A tryptophan on one of the target's strands is the landmark of this site, which also includes a proline and phenylalanine pair and several charged residues. The target is an mRNA interferase from Micrococcales, possibly a single domain of it, and the binder is an antibody Fv. Every structure and binding effect described here is computed, and none has been measured.

Target sequence: MIQRGDIVWTDFGEPRGSEPAKIRPSLILQEDWLIRSRITTILTVPLTRNLRRQISPGNVLIPAGITGLDSDSVAIVSQVGTVSREFFEPFPVGSLTGDYLRRVEDGIRLVMGL

Starting design: VH: EVQLQESGAELMKPGASVKISCKATGYSILSRQMEWIKQRPGHSLEWIGEIDAGEGETYYNEKVKGKVTFTADASSNTAYMQLSSLTSEDSAVYYCARFSFKLNYWGQGTTLTVSS VL: DIELTQSPATLSVTPGDSVSLSCRASQSIGQSLHWYQQKSHESPRLLIKYVSILESGIPSRFSGSGSGTDFTLSINSVETEDFGVYFCQQKSWTQLTFGGGTKLDIK

Predicted complex (target, then binder):
């Protein structure tokens, strides 16, 4: 069962302009009690191997060892959004905790003006 | 219905170059990464690399760096793998496969024979 | 780099026998392990995804188990159509790895 902070391979689907697309890892941000509810979507933030994206406001560079992925990644906080449950792999490949999770949360607050 | 159709068998001489195609139908090659896999007779499957045509990114197995180049043409929905400086060790069947968390759609394979 | 080691290399059986094929990863890959069957002159076919989930259309005599580094494909009562080569596979963001294969032969 996936939970908040998990890194999960996610199918964002066909490209639509600059929206997240294709299959890439994402960071689960939905609260666990909502994940376990009957809500059919999950709030997530896509990750990218394009490290140039780290210069965008709020984005977070996350070292490979921290995510459990075998490449450094950038969390693209401005692309936080929903994906239907069926488009996530059933098992996480890693989990983000502590300082890096808080940095992503802070980046989301920045880009949403909260 | 997803299908991957590879180009036909090739007979090549050492030192030449060859370009193998993989035409996709039933989906856009921009929407999924595509894997290329080599299989020599009597050997296991060897991953050659991956193309993300939507992002314009390529990854190659270190063992084939410098020998292989991936390209794609979105208008024809076709991916390509070029092998250069062919040797007899390049004689193999080459597969393309669509990545969708796992490899559930494969091309039929392209047999490459390199002989003098 | 992650290596997948399959054993045995060849397994000779009579139809009706039950068999187990092993795949070991050089480091933990969780449950991101998939199994493929390849018959002579054919492309590989996905059998089992995520260790134990059968792909649509795969007979229930196939099953998978394991986690972390040790994985098993089991075939209960082998049928003549099951002979061929079986591969395990994992994929990370930067690497896709196949095991060396187990050939299932008729005795």
């Amino acid at each position: 069962m996936i939970q908040r902070g998990d890194i999960v391979w996610t199918d964002f689907g066909e490209p639509r302009g600059s929206e997240p697309a294709k299959i890439r890892p994402s960071l689960i941000l939905q609260e666990d009690w909502l994940i376990r509810s009957r809500i059919t979507t999950i709030l997530t933030v896509p990750l990218t191997r394009n490290l140039r994206r780290q210069i965008s406001p709020g984005n977070v560079l996350i070292p490979a060892g921290i995510t459990g992925l075998d490449s450094d990644s950038v969390a693209i906080v401005s692309q936080v959004g929903t994906v239907s449950r069926e488009f996530f792999e059933p098992f996480p490949v890693g989990s983000l905790t502590g300082d890096y999770l808080r940095r992503v949360e802070d980046g989301i607050r920045l880009v949403m003006g909260l | 219905e997803v299908q991957l159709q590879e180009s036909g068998a090739e007979l090549m001489k050492p030192g030449a170059s060859v370009k193998i195609s993989c035409k996709a139908t039933g989906y856009s090659i921009l929407s999924r990464q595509m894997e290329w896999i080599k299989q020599r007779p009597g050997h296991s499957l060897e991953w050659i690399g991956e193309i993300d045509a939507g992002e314009g990114e390529t990854y190659y197995n270190e063992k084939v760096k410098g020998k292989v180049t991936f390209t794609a043409d979105a208008s024809s929905n076709t991916a390509y793998m070029q092998l250069s400086s062919l040797t007899s060790e390049d004689s193999a069947v080459y597969y393309c496969a669509r990545f969708s968390f796992k490899l559930n759609y494969w091309g039929q394979g392209t047999t490459l024979t390199v002989s003098s | 780099d992650i290596e997948l080691t399959q054993s045995p290399a060849t397994l000779s059986v009579t139809p009706g026998d039950s068999v187990s094929l092993s795949c070991r990863a050089s480091q933990s890959i969780g449950q991101s392990l998939h199994w493929y069957q390849q018959k002579s002159h054919e492309s590989p076919r996905l059998l089992i995804k995520y260790v134990s989930i059968l792909e649509s259309g795969i007979p229930s005599r196939f099953s998978g188990s394991g986690s972390g580094t040790d994985f098993t494909l089991s075939i209960n009562s082998v049928e003549t159509e099951d002979f061929g080569v079986y591969f395990c596979q994992q994929k990370s963001w930067t690497q896709l790895t196949f095991g060396g294969g187990t050939k299932l032969d008729i005795k």

Numbering runs sequentially along each chain. Antibody residues are labelled VH or VL, and unlabelled residues belong to the target. At the outset, VL Trp93 lies against the landmark, Trp9, while VH faces Asp11, Glu14, Lys22, Ile23 and Arg49. Each design is built on the current lead and compared with it, beginning with the starting design.

## Design 1: VH 103, VL 53 and VL 92

The swaps are VH leucine 103 to lysine, VL isoleucine 53 to tyrosine and VL serine 92 to glycine. The leucine has no lasting target contact, the isoleucine grazes Pro90, and the serine hydrogen-bonds to Asp70.

Computed binding is about unchanged, so the lead stays. VL Tyr53 packs on Phe91, VL Gly92 gives up the hydrogen bond, and VH Lys103 finds no partner. With other contacts shifting too, gains and losses may cancel.

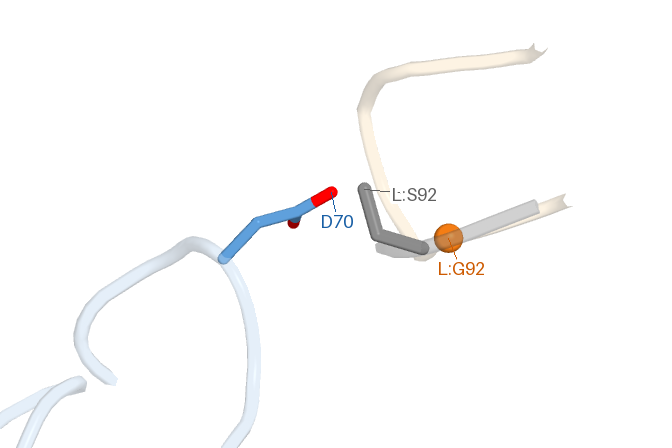
VL serine 92 to glycine beside target Asp70, with the old side chain in gray, the new in orange and the target in blue. Here and below, any dashes link polar atoms that lie close in one sampled model; the discussion ignores those that don't recur across predictions.

## Design 2: VL 53

VL isoleucine 53 to tyrosine now comes alone, replacing the CDR-L2 side chain that brushes Pro90.

The design scores level with the lead and is not kept. The tyrosine only skims Phe91, apparently trading one marginal contact for another.

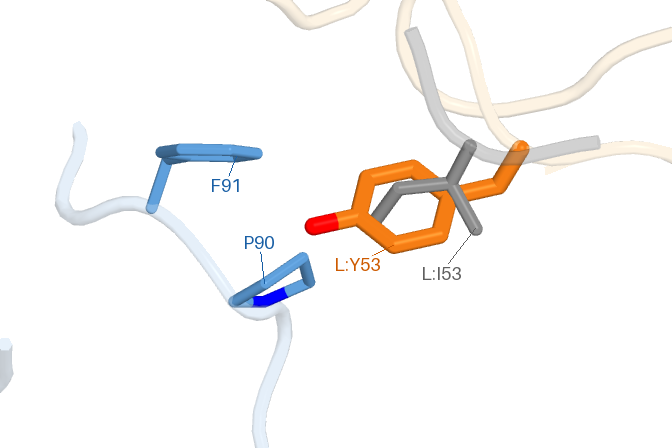
VL isoleucine 53 to tyrosine near target Pro90 and Phe91.

## Design 3: VH 99, VH 101 and VL 31

This design combines VH phenylalanine 99 to tyrosine, VH phenylalanine 101 to threonine and VL glutamine 31 to histidine. In CDR-H3, VH Phe99 rests on Ile23, and VH Phe101 covers Trp9, Thr10, Asp11, Ile23 and Glu89. The glutamine lies against Phe91.

The set is predicted to be tolerated, without displacing the lead. VH Tyr99 and VL His31 keep their predecessors' partners, but VH Thr101 hardly reaches the target. The broad contact of VH Phe101 may be worth less than it looks.

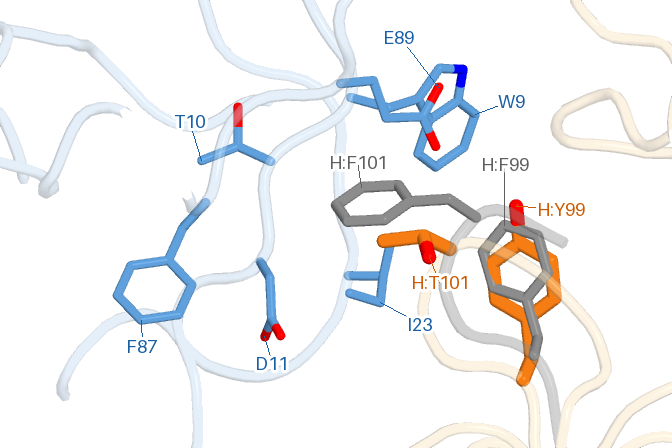
VH phenylalanine 101 to threonine and phenylalanine 99 to tyrosine, facing target Trp9, Asp11, Ile23 and Glu89.

## Design 4: VH 30, VH 59 and VH 100

The swaps are VH leucine 30 to phenylalanine, VH tyrosine 59 to lysine and VH serine 100 to glycine. The tyrosine packs on Arg49 and hydrogen-bonds to it. The leucine brushes Pro15 and Lys22, and the serine brushes Ile23.

There is no clear predicted change, and the lead stands. VH Lys59 puts a positive charge near Arg49, which loses its salt bridge to VH Glu50, while the other new residues remain marginal. The contacts do not explain why this costs so little.

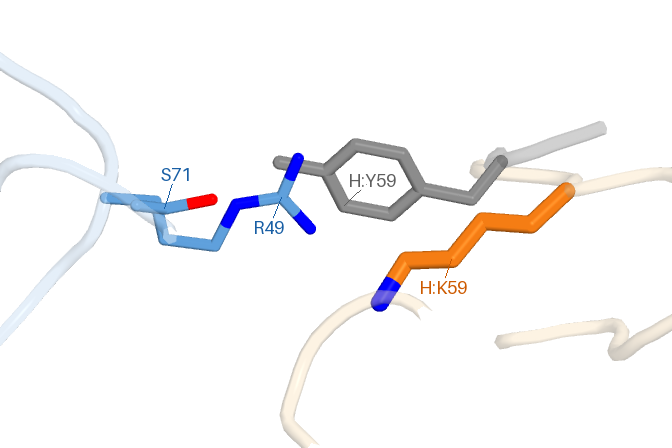
VH tyrosine 59 to lysine near target Arg49 and Ser71.

## Design 5: VH 33

VH glutamine 33 to tryptophan replaces a CDR-H1 side chain that hydrogen-bonds to the backbone of Ile23.

Computed binding holds steady, and the swap is left behind. The indole packs on Trp9 and Arg49, and VH Phe99 also reaches Trp9. The added packing plausibly just offsets the lost hydrogen bond.

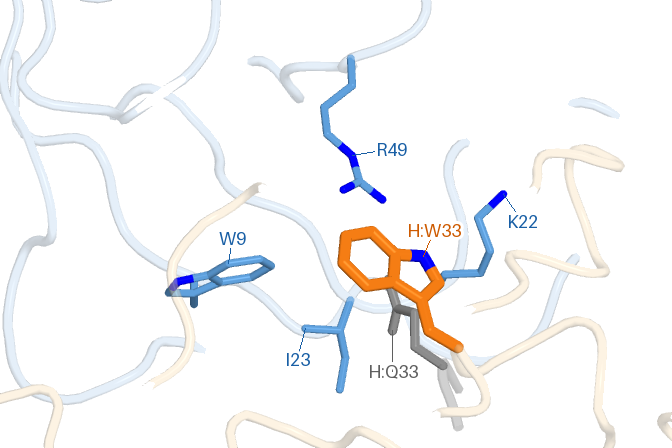
VH glutamine 33 to tryptophan among target Trp9, Lys22, Ile23 and Arg49.

## Design 6: VH 30, VH 33 and VH 99

Here VH leucine 30 to phenylalanine joins VH glutamine 33 to leucine and VH phenylalanine 99 to glutamate. The original leucine skims Pro15 and Lys22, while the glutamine and phenylalanine both engage Ile23.

The design scores below the lead and is dropped. Its pose is too uncertain for contacts to be read. A carboxylate beside nonpolar Ile23 could be costly, as could a leucine that cannot hydrogen-bond, but neither is tested alone.

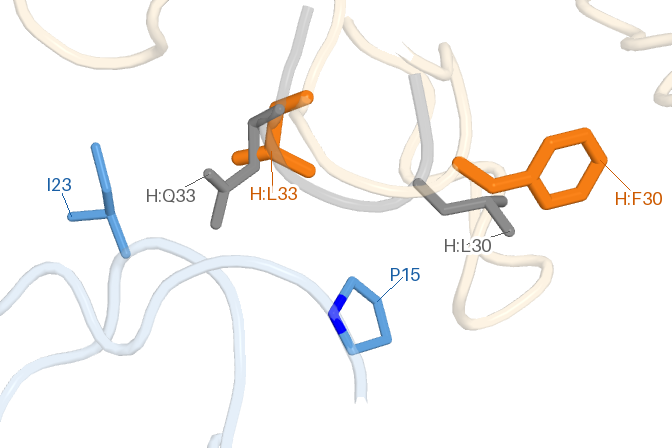
VH leucine 30 to phenylalanine and glutamine 33 to leucine, with target Pro15 and Ile23.

## Design 7: VL 94

VL threonine 94 to glycine removes a CDR-L3 side chain from a residue that holds Asp70 through packing, a side-chain hydrogen bond and a backbone hydrogen bond.

The swap is predicted to be neutral and is not adopted. Glycine retains the backbone bond, though VL Trp93 loses touch with Leu47 and Ser73. The main chain may supply most of what this position contributes.

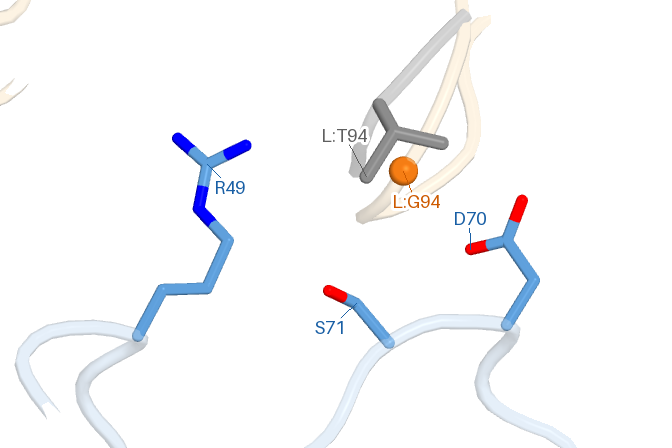
VL threonine 94 to glycine near target Arg49, Asp70 and Ser71.

## Design 8: VH 30

VH leucine 30 to methionine alters a residue that only grazes Pro15 and Lys22.

The design scores on a par with the lead, which stays. Methionine grazes the same residues, so this position probably lies too far out for a similar hydrophobe to matter.

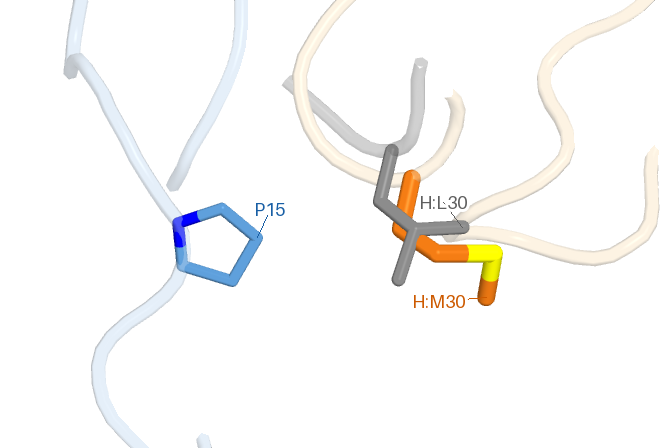
VH leucine 30 to methionine beside target Pro15.

## Design 9: VH 54, VL 50 and VL 93

The swaps are VH glycine 54 to glutamate, VL tyrosine 50 to tryptophan and VL tryptophan 93 to arginine. The glycine sits lightly by Lys22. The tyrosine spans Glu89, Pro90 and Phe91, hydrogen-bonding to Glu89. VL Trp93 nestles among Trp9, Pro25, Leu47, Thr48, Arg49, Leu69 and Ser73, with its backbone bonded to Arg49 and Asp70.

Computed binding goes down sharply, and the design is discarded. No reliable pose emerges. The likeliest cause is VL Arg93, which would bring a positive charge into a largely nonpolar pocket next to Arg49, although the other swaps may contribute.

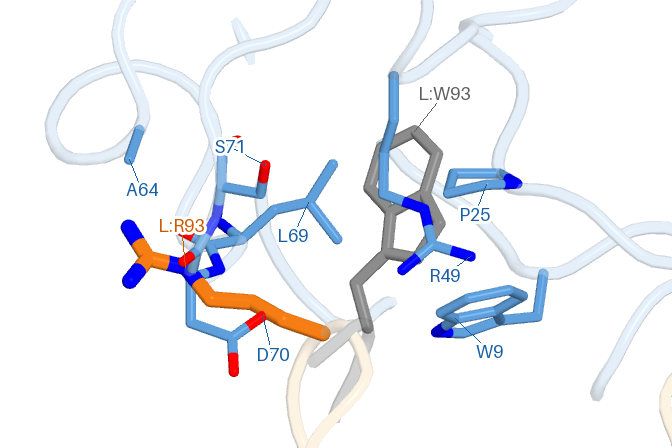
VL tryptophan 93 to arginine, with the variant laid onto the earlier design's pose, near target Trp9, Pro25, Arg49 and Leu69.

## Design 10: VL 31

VL glutamine 31 to tyrosine puts a ring at a CDR-L1 position that packs on Phe91.

Predicted binding stays much the same, as does the lead. Tyrosine packs on Phe91 too, suggesting that this contact accepts varied side chains without rewarding size.

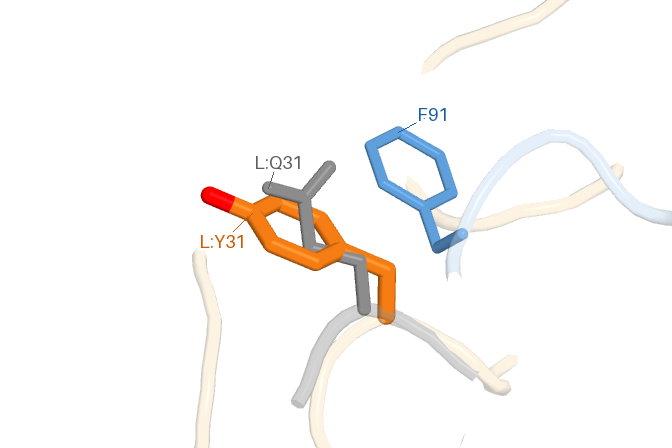
VL glutamine 31 to tyrosine against target Phe91.

## Design 11: VH 100, VH 101 and VL 30

This design makes VH serine 100 to glycine, VH phenylalanine 101 to isoleucine and VL glycine 30 to lysine. The serine skims Ile23, the phenylalanine stretches from Trp9 and Asp11 to Ile23 and Glu89, and the glycine has no stable contact.

The result is a predicted gain, and this becomes the current lead. VH Ile101 packs more narrowly, on Asp11 and Glu89, VH Gly100 still skims Ile23, and VL Lys30 brushes Val93. Elsewhere, VL Ile53 settles on Pro90 and VH Gln33 on Lys22. A smaller side chain beside a flexible glycine may let the Fv seat better, but the credit belongs to the set.

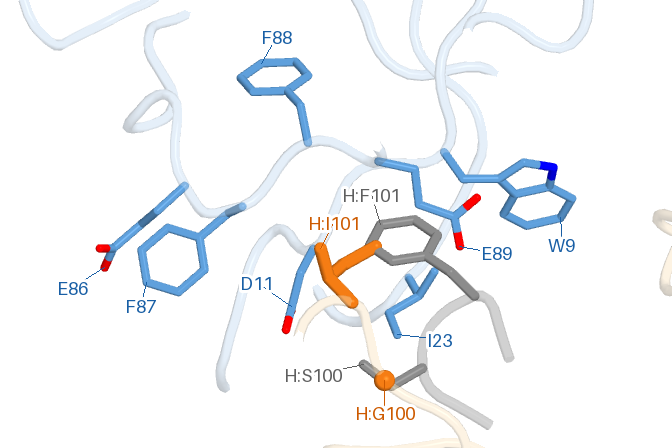
VH phenylalanine 101 to isoleucine and serine 100 to glycine, with the old binder laid onto the new pose, near target Trp9, Asp11, Ile23 and Glu89.

## Design 12: VL 55

VL glutamate 55 to methionine changes a CDR-L2 residue with no persistent target contact.

Computed binding goes up, and the swap is carried forward. Methionine also stays off the target, but framework residue VL Lys49 forms a salt bridge with Glu89, while VL Tyr50 loses its hydrogen bond there. Removing the antibody's own negative charge may free the lysine to pair with the target's.

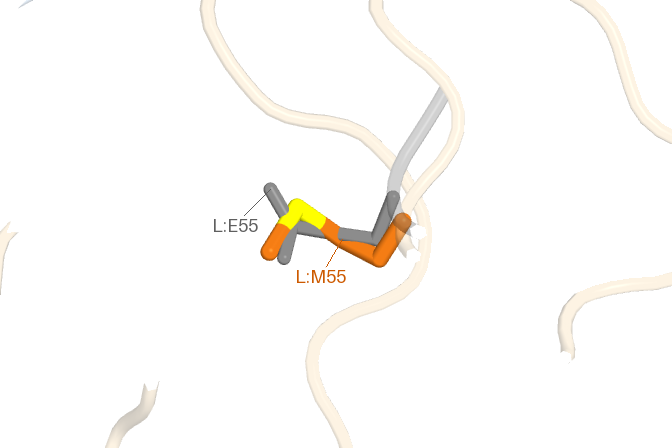
VL glutamate 55 to methionine, with no target residue close enough to be drawn.

## Design 13: VH 30, VL 50 and VL 94

The swaps are VH leucine 30 to phenylalanine, VL tyrosine 50 to serine and VL threonine 94 to lysine. The leucine brushes Pro15 and Lys22, the tyrosine covers Glu89, Pro90 and Phe91, and the threonine hydrogen-bonds to Asp70.

A large predicted loss follows, so the lead is retained. VL Ser50 no longer packs on Glu89, and VH Phe30 remains peripheral. VL Lys94 keeps the backbone bond to Asp70 but loses the side-chain bond and gains no salt bridge. Losing the tyrosine ring is a plausible part of the cost.

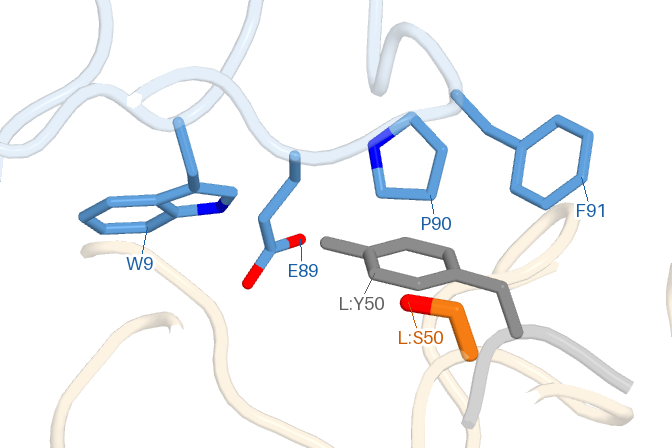
VL tyrosine 50 to serine near target Trp9, Glu89, Pro90 and Phe91.

## Design 14: VL 50

VL tyrosine 50 to serine is now made alone, removing the ring that lies across Glu89, Pro90 and Phe91.

The swap is predicted to be damaging and is rejected. Serine keeps only Phe91, and seems too small to cover this stretch. The loss is milder than in design 13, so the other swaps there probably add to the damage.

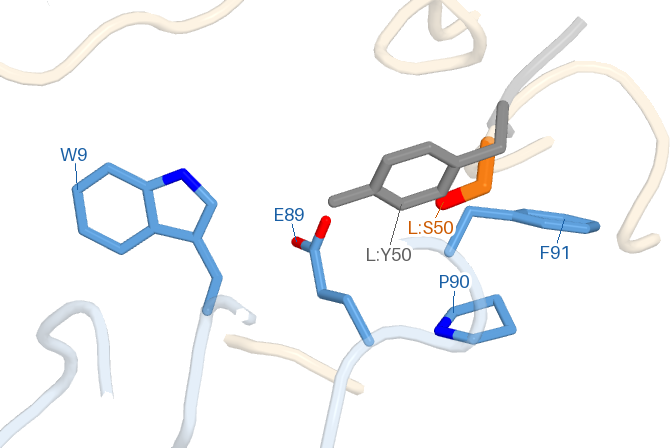
VL tyrosine 50 to serine, facing target Glu89, Pro90 and Phe91.

## Design 15: VL 53

VL isoleucine 53 to tyrosine returns on the current lead, where the isoleucine now packs on Pro90 and Phe91.

The design scores above the lead and replaces it. Tyrosine packs on Pro90, and VL Lys49 adds packing against Glu89. Aromatic rings often stack well on proline, and the intervening swaps may have brought this one within reach. A swap that is neutral in one background, as in design 2, can thus be worth retesting in another.

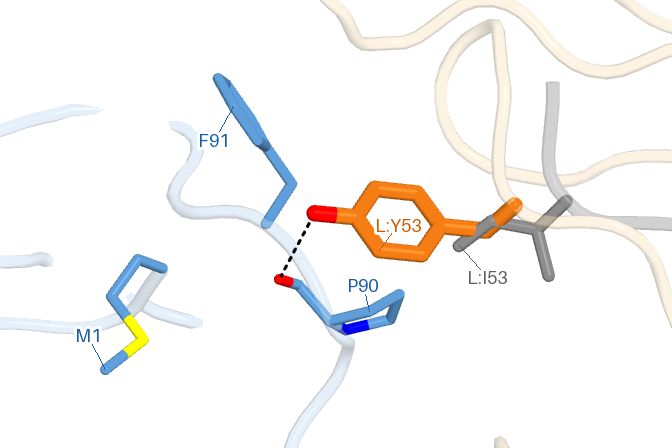
VL isoleucine 53 to tyrosine near target Met1, Pro90 and Phe91.

## Design 16: VH 32, VL 31 and VL 92

This design brings together VH arginine 32 to tyrosine, VL glutamine 31 to histidine and VL serine 92 to glycine. The arginine forms a salt bridge with Asp11 and touches Gly13, the glutamine rests on Phe91, and the serine hydrogen-bonds to Asp70.

The combination is predicted to be advantageous and becomes the current lead. VH Tyr32 hydrogen-bonds to Asp11 and packs on it, Gly13, Lys22 and Ile23. VL His31 keeps Phe91, and although VL Gly92 drops its bond to Asp70, the backbone of VL Gln95 makes one. The tyrosine's wider packing is an appealing explanation, but no design isolates it.

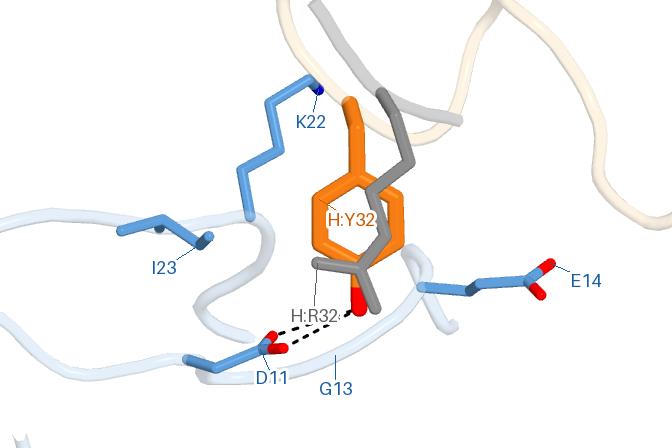
VH arginine 32 to tyrosine among target Asp11, Gly13, Glu14, Lys22 and Ile23.

## Design 17: VH 30, VH 103 and VL 32

The swaps are VH leucine 30 to threonine, VH leucine 103 to lysine and VL serine 32 to asparagine. VH Leu30 skims Pro15 and Lys22, VH Leu103 stays clear of the target, and the serine grazes Val93.

Computed binding is essentially level, and the lead remains. VH Thr30 makes the same faint contacts and the other new residues make no lasting ones, as might be expected at the rim of an interface.

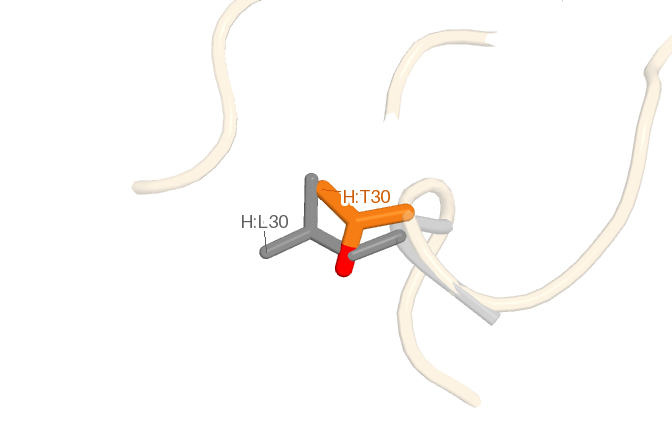
VH leucine 30 to threonine, with no target residue close enough to be drawn.

## What the predictions favor

Design 16 is the best overall, with computed binding far above the starting design and a confidently modelled interface. It carries VH Tyr32, Gly100 and Ile101, together with VL Lys30, His31, Tyr53, Met55 and Gly92.

Final sequence: VH: EVQLQESGAELMKPGASVKISCKATGYSILSYQMEWIKQRPGHSLEWIGEIDAGEGETYYNEKVKGKVTFTADASSNTAYMQLSSLTSEDSAVYYCARFGIKLNYWGQGTTLTVSS VL: DIELTQSPATLSVTPGDSVSLSCRASQSIKHSLHWYQQKSHESPRLLIKYVSYLMSGIPSRFSGSGSGTDFTLSINSVETEDFGVYFCQQKGWTQLTFGGGTKLDIK

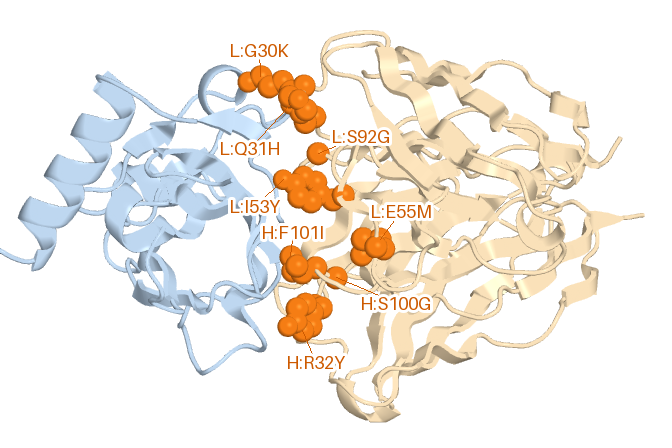
The whole final complex, with the target in pale blue, the binder in pale orange and side chains that differ from the start as orange spheres.

The predictions favor aromatic side chains on the target's nonpolar patches. VL Trp93 fills the pocket by Trp9, Pro25 and Leu69, though it is never swapped alone. Tyrosines at VL 50 and VL 53 cover the stretch from Glu89 to Phe91, and both are supported by single swaps, the latter only in the later background. As parts of favorable combinations, tyrosine at VH 32 offers Asp11 a hydroxyl while packing on Ile23, and a compact isoleucine at VH 101 follows a glycine.

Around this core, the modelled interface pairs opposite charges: VL Lys49 with Glu89, VH Glu50 with Arg49, and VH Asp52 and Glu55 with Lys22. Uncharged methionine is favored over glutamate at VL 55. Asp70 is held largely by the CDR-L3 backbone, and positions such as VH 30, VH 103 and VL 31 appear permissive.

The clearest thing to avoid is shrinking VL Tyr50 to serine. On the weaker evidence of combined swaps, the predictions also argue against a charge in place of VL Trp93 or VH Phe99, and against lysine at VL 94.